# A nanobody against an Hpt domain-containing protein from Nisaea

Target, an Hpt domain-containing protein from Nisaea: MSPAVLRRLEAVVNESRERFVVDLAGRLRTLRAAVQELIDGNMEQRDLLSLVFDESLQIKGMGGTIGYNVLSLIATTLNDFVTGRTKIGRIQFEILQLHIDAMYVVIADRITDNGGILEDQVLSGLRTAVRKFG

Starting nanobody (VHH), numbered sequentially along the chain: EVQLVESGGGLVQAGGSLRLSCAASGSLLNSLLMRWYRQAPGKQRELVASITSSGSTDYVDSVKGRFTISRDNAENTLYLQMNSLKPEDTAVYYCWDFVRGARAGSYWGQGTQVTVSS

A model of the two together, with the target as the first chain:
Amino acid sequence: MSPAVLRRLEAVVNESRERFVVDLAGRLRTLRAAVQELIDGNMEQRDLLSLVFDESLQIKGMGGTIGYNVLSLIATTLNDFVTGRTKIGRIQFEILQLHIDAMYVVIADRITDNGGILEDQVLSGLRTAVRKFG
Amino acid sequence: EVQLVESGGGLVQAGGSLRLSCAASGSLLNSLLMRWYRQAPGKQRELVASITSSGSTDYVDSVKGRFTISRDNAENTLYLQMNSLKPEDTAVYYCWDFVRGARAGSYWGQGTQVTVSS
């Protein structure tokens, strides 16, 4: 394989990862905004939970595609948590918020090249919360 | 920045019809949920109708069968067709848009007055 072909392949892969990160950030911003609209009384739980189901499913797939297993795991746990629900209590709502914030932290950790230490701490905290209150 | 401008309000006799428009400055392809709200003098603002990006609609019971929410993505405009108007429908009507992506969040129009006389 020629060096020019290899450089072109690497550029395509890098551009694809950048587009995934931008798309993931937009999806997380959307989820955070939707949570705020629920708190402000402008969104019903049914609509929030439907949005969370759809977005977490997309994030799960995207994370799996680029090999970002921690992100995919958080998204899968969130998707399972909301599957089939049209309403939730206060504690479950806090668990939902925790998952959204956790995905933000792990994406930010990757973007800032902060290593994997935050990912391990985040996963441990989420597993504890879901086990205890889920 | 998303801006919403309502129009089409006015004075109408009971039993009459009005069509409200809400022109959005941005593409409605990013609008996940759009709504019409209304606020009568001395009352809290209330939801009237909702439409999702897939076209699914919902209405408060008091307007079902009389009001129709619709959206035109090509014209970036949300509509509320109001038929069989009653004096109880008198209010300022507001457009609301929940946008996804980089500008994610909710946006409000300034409102348009609807007055239904008996």
């Amino acid at each position: 394989m020629s060096p020019a072909v290899l450089r072109r392949l690497e550029a395509v892969v890098n551009e694809s990862r950048e587009r995934f990160v931008v798309d993931l950030a937009g999806r997380l911003r959307t989820l955070r905004a939707a949570v705020q609209e629920l708190i402000d009384g402008n969104m019903e739980q049914r609509d929030l939970l439907s949005l969370v189901f759809d977005e977490s499913l997309q994030i799960k797939g995207m994370g799996g595609t680029i090999g970002y297993n921690v992100l995919s795991l958080i998204a899968t746990t969130l998707n399972d948590f909301v599957t089939g629900r049209t309403k939730i209590g206060r504690i479950q709502f806090e668990i939902l918020q925790l998952h959204i914030d956790a995905m933000y932290v792990v994406i930010a950790d990757r973007i800032t090249d902060n290593g994997g230490i935050l990912e391990d701490q985040v996963l441990s905290g989420l597993r504890t919360a879901v086990r205890k209150f889920g | 920045e998303v801006q919403l401008v309502e129009s089409g309000g006015g004075l109408v006799q009971a039993g009459g019809s009005l069509r409200l428009s809400c022109a959005a400055s941005g593409s409605l392809l990013n609008s996940l949920l759009m709504r019409w709200y209304r606020q009568a003098p001395g009352k809290q603002r209330e939801l009237v109708a909702s439409i999702t990006s897939s076209g699914s609609t919902d209405y408060v019971d008091s307007v079902k069968g009389r009001f129709t929410i619709s959206r035109d993505n090509a014209e970036n405009t949300l509509y509320l067709q109001m038929n069989s108007l009653k004096p109880e429908d008198t209010a300022v009507y507001y457009c609301w848009d929940f946008v996804r992506g980089a500008r994610a969040g909710s946006y409000w129009g300034q409102g348009t007055q609807v007055t239904v006389s008996s």

All structures and changes in binding described here were computed, not measured.

## 1. F98Y + S106R

The CDR3 mutations F98Y + S106R were predicted to impair binding severely, and the variant could not be placed reliably on the target. In the starting design, binder F98 lay against the target's T30, A33, A34, E37 and M43, while binder S106 hydrogen-bonded to target E37. An added hydroxyl may have suited the largely nonpolar ring site poorly, or arginine may have been too bulky despite its complementary charge.

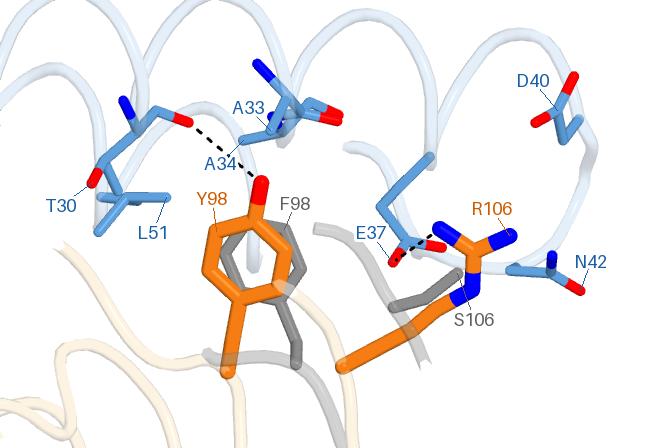
F98Y + S106R near target T30, A33, A34, E37 and N42, with old side chains in gray, new ones in orange and target residues in blue. Here and below, any dashes link polar atoms that lie close in one sampled model; the text follows the consensus of the predictions, so the two can differ.

## 2. R100K

R100K in CDR3 underperformed the starting design in silico. The arginine had rested against target T30, whereas the lysine met target D47 in a different binding pose. Keeping the positive charge was therefore not enough to keep the arrangement, and the starting design remained the running best.

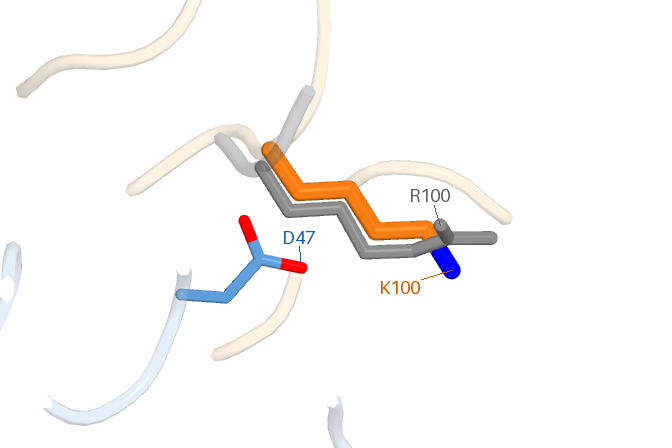
R100K and target D47, with the old binder superimposed on the new pose.

## 3. L32I + G101W

With L32I + G101W, the modelled interaction got much weaker, and no dependable pose emerged. Binder L32, in CDR1, had only grazed target T30 and L51, but the backbone of binder G101 had hydrogen-bonded to T30. A large indole could have disturbed that close approach, although the isoleucine's share was not tested separately.

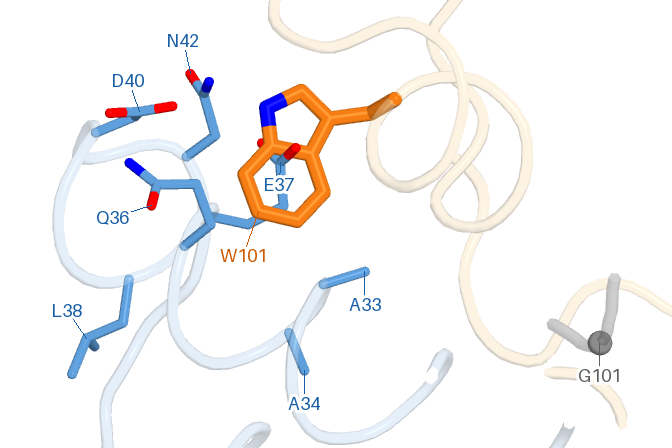
G101W near target A33, A34, E37 and N42, with the variant superimposed on the earlier design's pose.

## 4. G105F

G105F was strongly disfavored by the calculation, which left the binder's position uncertain. This CDR3 glycine had made only light contact with target A33. Its importance probably lay in its small size or in backbone angles that other residues adopt less easily.

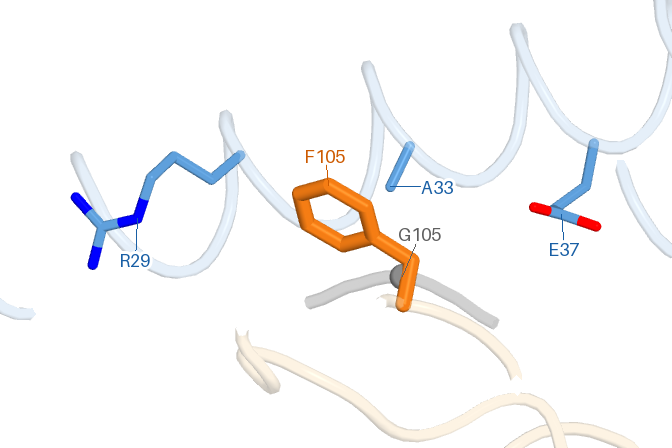
G105F beside target R29, A33 and E37.

## 5. L32A + A102Q

L32A + A102Q was predicted to strengthen binding and became the running best. In CDR3, A102 had merely brushed target R29, while the longer, polar glutamine hydrogen-bonded to the backbone of target V22. Binder A32 lost the leucine's faint contact with target T30 but still grazed L51, which binder F98 now also contacted. The new hydrogen bond and the broader packing were both plausible contributors. Both mutations were carried forward.

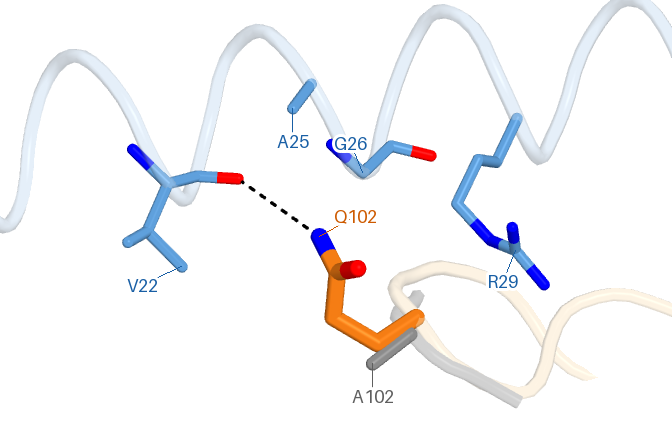
A102Q with target V22, A25, G26 and R29.

## 6. A32V + F98L + R100K + S106G

A32V + F98L + R100K + S106G fell far short of the running best in silico and gave no trustworthy complex. Valine added bulk near target L51, leucine replaced the broad ring at binder position 98, lysine altered the side chain against target T30, and glycine removed the hydroxyl that bonded to target E37. Any of these could have contributed.

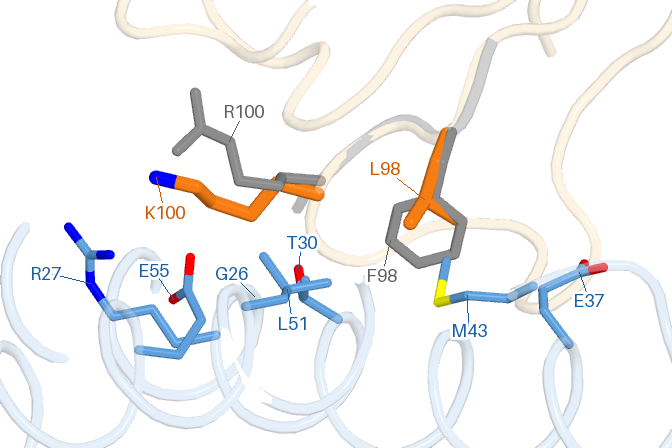
F98L + R100K near target T30, E37, M43, L51 and E55, with the variant superimposed on the earlier design's pose.

## 7. D58F + F98Y

The calculation heavily disfavored D58F + F98Y and did not settle on a pose. Binder D58, in CDR2, had formed a salt bridge with target R46, which phenylalanine could not replace. F98Y had now appeared in two poorly scoring variants, casting suspicion on its hydroxyl, but each time alongside another drastic mutation.

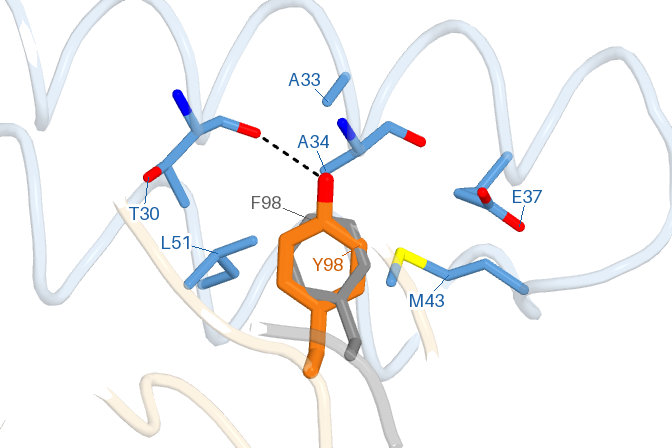
F98Y among target T30, A33, A34, E37, M43 and L51.

## 8. D58E + S106Y

D58E + S106Y was predicted to weaken binding greatly, with no reliable placement of the binder. Glutamate preserved the charge that paired with target R46 but lengthened its reach. Tyrosine put a large ring where a small serine had bonded to target E37. Crowding there seemed the likelier cause, though the two effects were not separated.

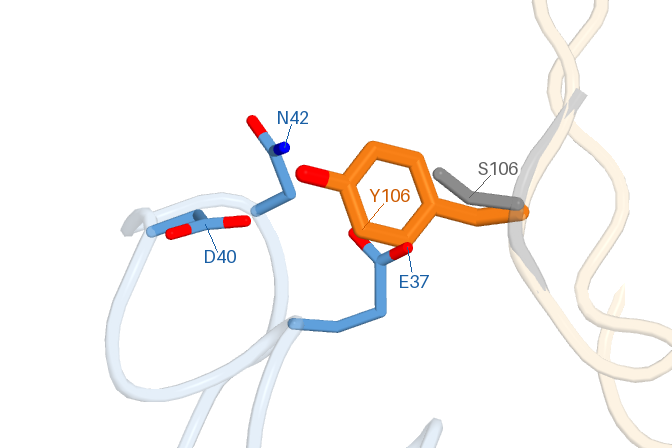
S106Y near target E37, D40 and N42, with the variant superimposed on the earlier design's pose.

## 9. L33M + R100K + G101S + Q102P

The modelled interaction got weaker with L33M + R100K + G101S + Q102P. Binder M33 and K100 kept their predecessors' contacts with target D47 and T30, respectively. Binder S101 retained the backbone hydrogen bond to T30, and it added contact with target G26 and a hydrogen bond to R29.

Proline, however, gave up the glutamine's bond to target V22 and only skimmed R29, while binder A104 lost contact with T30. These losses, perhaps with a stiffer loop, may have outweighed the serine's gains.

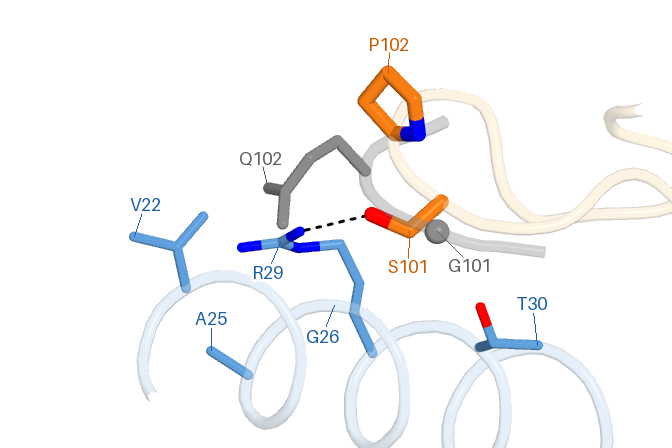
G101S + Q102P with target V22, A25, G26, R29 and T30.

## 10. R35K

R35K in CDR1 outperformed the running best in silico and took its place. Lysine kept the hydrogen bond to the backbone of target N42 but lost the arginine's salt bridge with target D47. Elsewhere, binder W96 recovered the contacts with target E37 and N42 seen in the starting design, and binder R100 gained a salt bridge with target E55. The slimmer side chain may have let its neighbors settle more closely, repaying the lost ion pair.

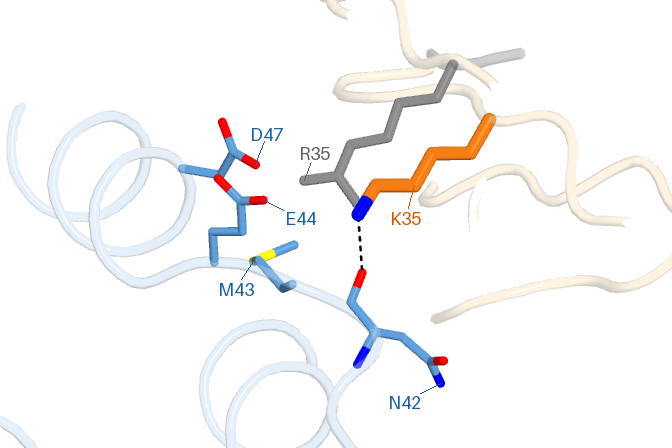
R35K with target N42, M43, E44 and D47.

## 11. L33Y

L33Y in CDR1 left predicted binding essentially unchanged. Leucine had contacted target D47 alone, whereas tyrosine also reached M43 and L51 and hydrogen-bonded to the D47 backbone. The contacts did not explain why this richer interface brought no gain. The running best kept its leucine.

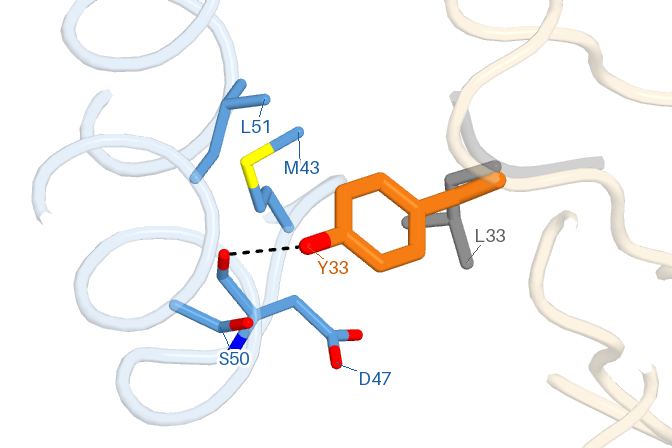
L33Y with target M43, D47, S50 and L51.

## 12. L33A + F98I + G105E + S106P

L33A + F98I + G105E + S106P was predicted to impair binding drastically, and its pose was unresolved. Alanine shortened the side chain against target D47, and isoleucine removed the central aromatic ring. Glutamate replaced the glycine next to target A33, while proline removed the hydrogen bond to target E37 and constrained the backbone. No single cause could be assigned.

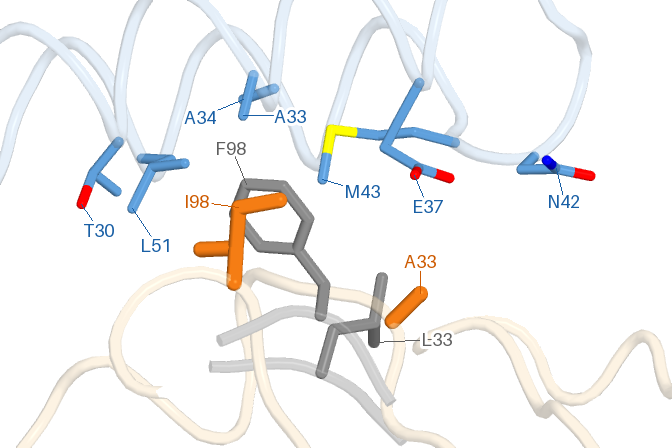
F98I + L33A near target T30, A33, A34, E37, M43 and L51.

## 13. R100H + S106A

The calculation disfavored R100H + S106A. The shorter, mostly neutral histidine lost the salt bridge to target E55 and made only glancing contact with T30, L51 and E55. Alanine stayed against target E37 but could not hydrogen-bond to it through its side chain. Either loss might have accounted for the decline.

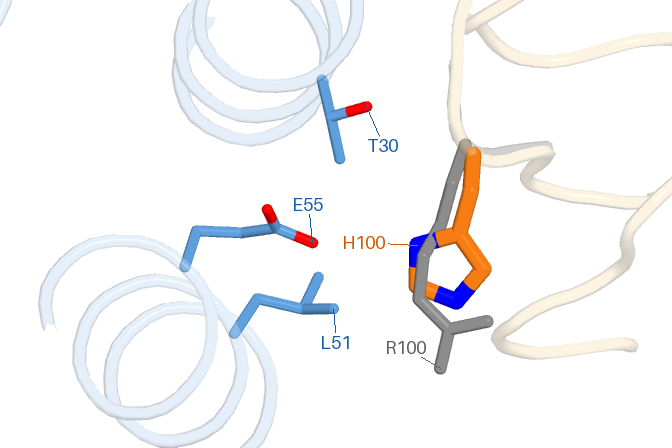
R100H with target T30, L51 and E55.

## 14. L33K + W96L + Q102Y + S106H

L33K + W96L + Q102Y + S106H underperformed by a wide margin in silico, yielding no credible pose. Lysine offered target D47 an opposite charge, but leucine removed the indole lying against target E37 and N42. Tyrosine replaced a glutamine that, in the running best, hydrogen-bonded to both target V22 and R29. Histidine added bulk beside E37. The individual effects remained unknown.

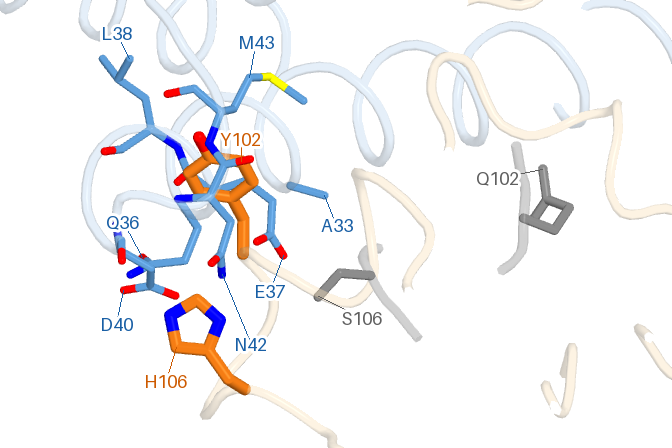
Q102Y + S106H near target A33, E37, N42 and M43, with the variant superimposed on the earlier design's pose.

## 15. S106Q

With S106Q alone, the modelled interaction got far weaker. Glutamine still touched target E37 but traded the hydrogen bond there for one to the backbone of target N42. Binder K35 lost its own bond to that backbone, and binder W96 lost contact with E37 and N42. Binder R100 also came close to the like-charged target R27.

The longer side chain apparently displaced established interactions. This supported the idea that bulk at position 106 had also hurt the arginine, tyrosine and histidine variants.

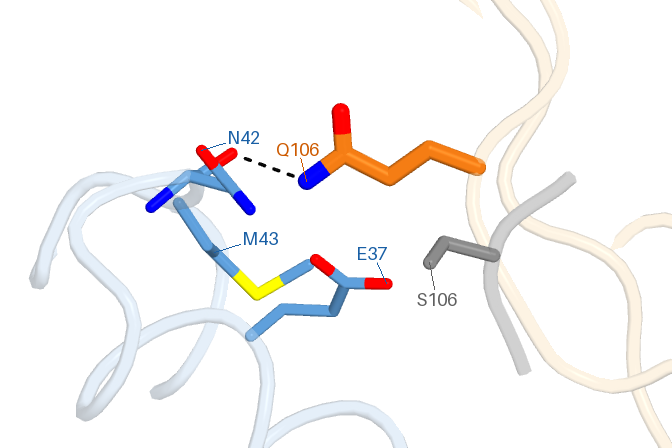
S106Q with target E37, N42 and M43.

## 16. G105L

G105L was predicted to weaken binding sharply. The glycine's light touch on target A33 disappeared, and leucine found no stable contact in return. Together with G105F, this suggested that the loop needed glycine's compactness or flexibility more than added hydrophobic surface.

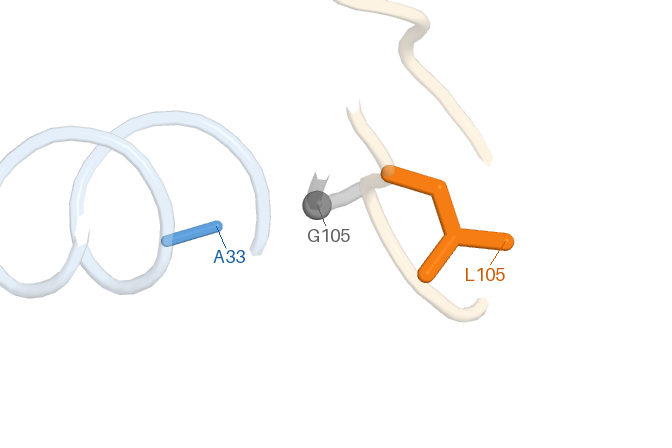
G105L beside target A33.

## 17. L33Y + R100K + R103N + S106A

L33Y + R100K + R103N + S106A was predicted to improve binding and became the running best. Binder Y33 added contact with target M43 and a hydrogen bond to the backbone of D47. Binder K100 stayed against target T30 without the E55 salt bridge, and binder A106 stayed against E37 without the serine's hydrogen bond. Neither arginine nor asparagine at CDR3 position 103 made lasting contact with the target.

The contacts did not readily explain the gain. L33Y had been neutral alone, R100K unfavorable in the starting design, and S106A part of an unfavorable pair. R103N may have acted indirectly through loop shape or net charge, but it was never tested alone.

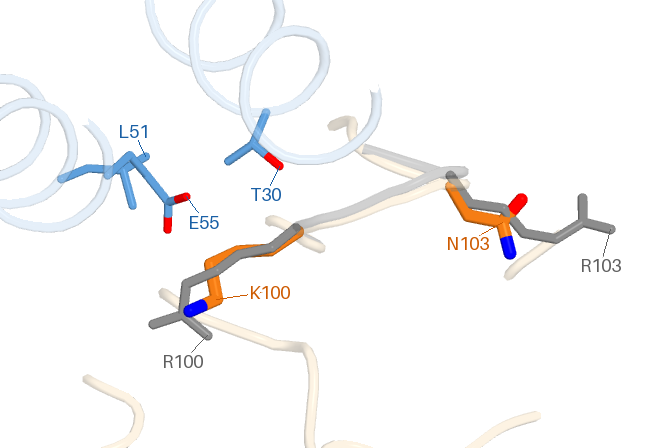
R100K + R103N with target T30, L51 and E55.

## The best design

Variant 17 was the best overall. It carried L32A + L33Y + R35K + R100K + A102Q + R103N + S106A, far outperformed the starting design in silico, and had a confidently predicted interface.

Final sequence: EVQLVESGGGLVQAGGSLRLSCAASGSLLNSAYMKWYRQAPGKQRELVASITSSGSTDYVDSVKGRFTISRDNAENTLYLQMNSLKPEDTAVYYCWDFVKGQNAGAYWGQGTQVTVSS

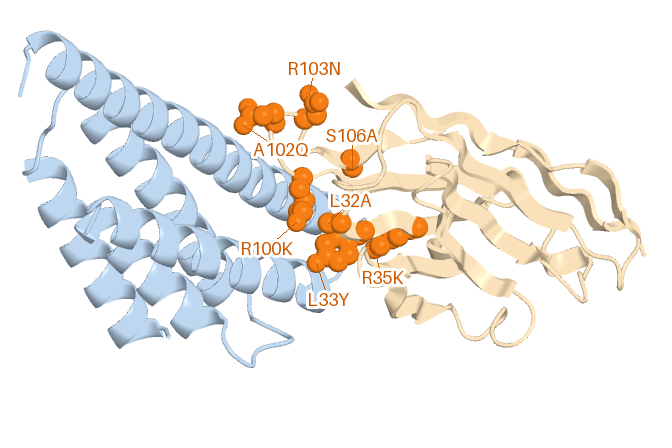
The whole final complex, with the target in pale blue, the binder in pale orange and side chains that differ from the start as orange spheres.

## What this target wants from a binder

The predictions favored an aromatic core in CDR3. Binder F98 covered the target's helical residues T30, A33, A34, E37 and L51 along with loop residue M43. Binder W96 lay against target E37 and N42 and, in the final model, hydrogen-bonded to E37. Every variant that replaced either ring fared badly, though always with other mutations present.

Around that core, the favored designs made hydrogen bonds to the target's backbone: binder K35 to N42, Q102 to V22 and Y33 to D47, the last bringing no gain alone. Binder G101 bonded through its own backbone to target T30, and binder A104 rested against R29 and T30. Binder D58 kept its salt bridge with target R46 despite lying near the like-charged E44, whereas the salt bridges to target D47 and E55 were dispensable. Position 100 took arginine or lysine, depending on its surroundings.

The calculations also favored small binder residues: glycine at 105, serine or alanine at 106, and, less certainly, alanine at 32. The clearest things to avoid were bulk at 105 and 106, and new contacts made at the expense of those held by binder K35 and W96.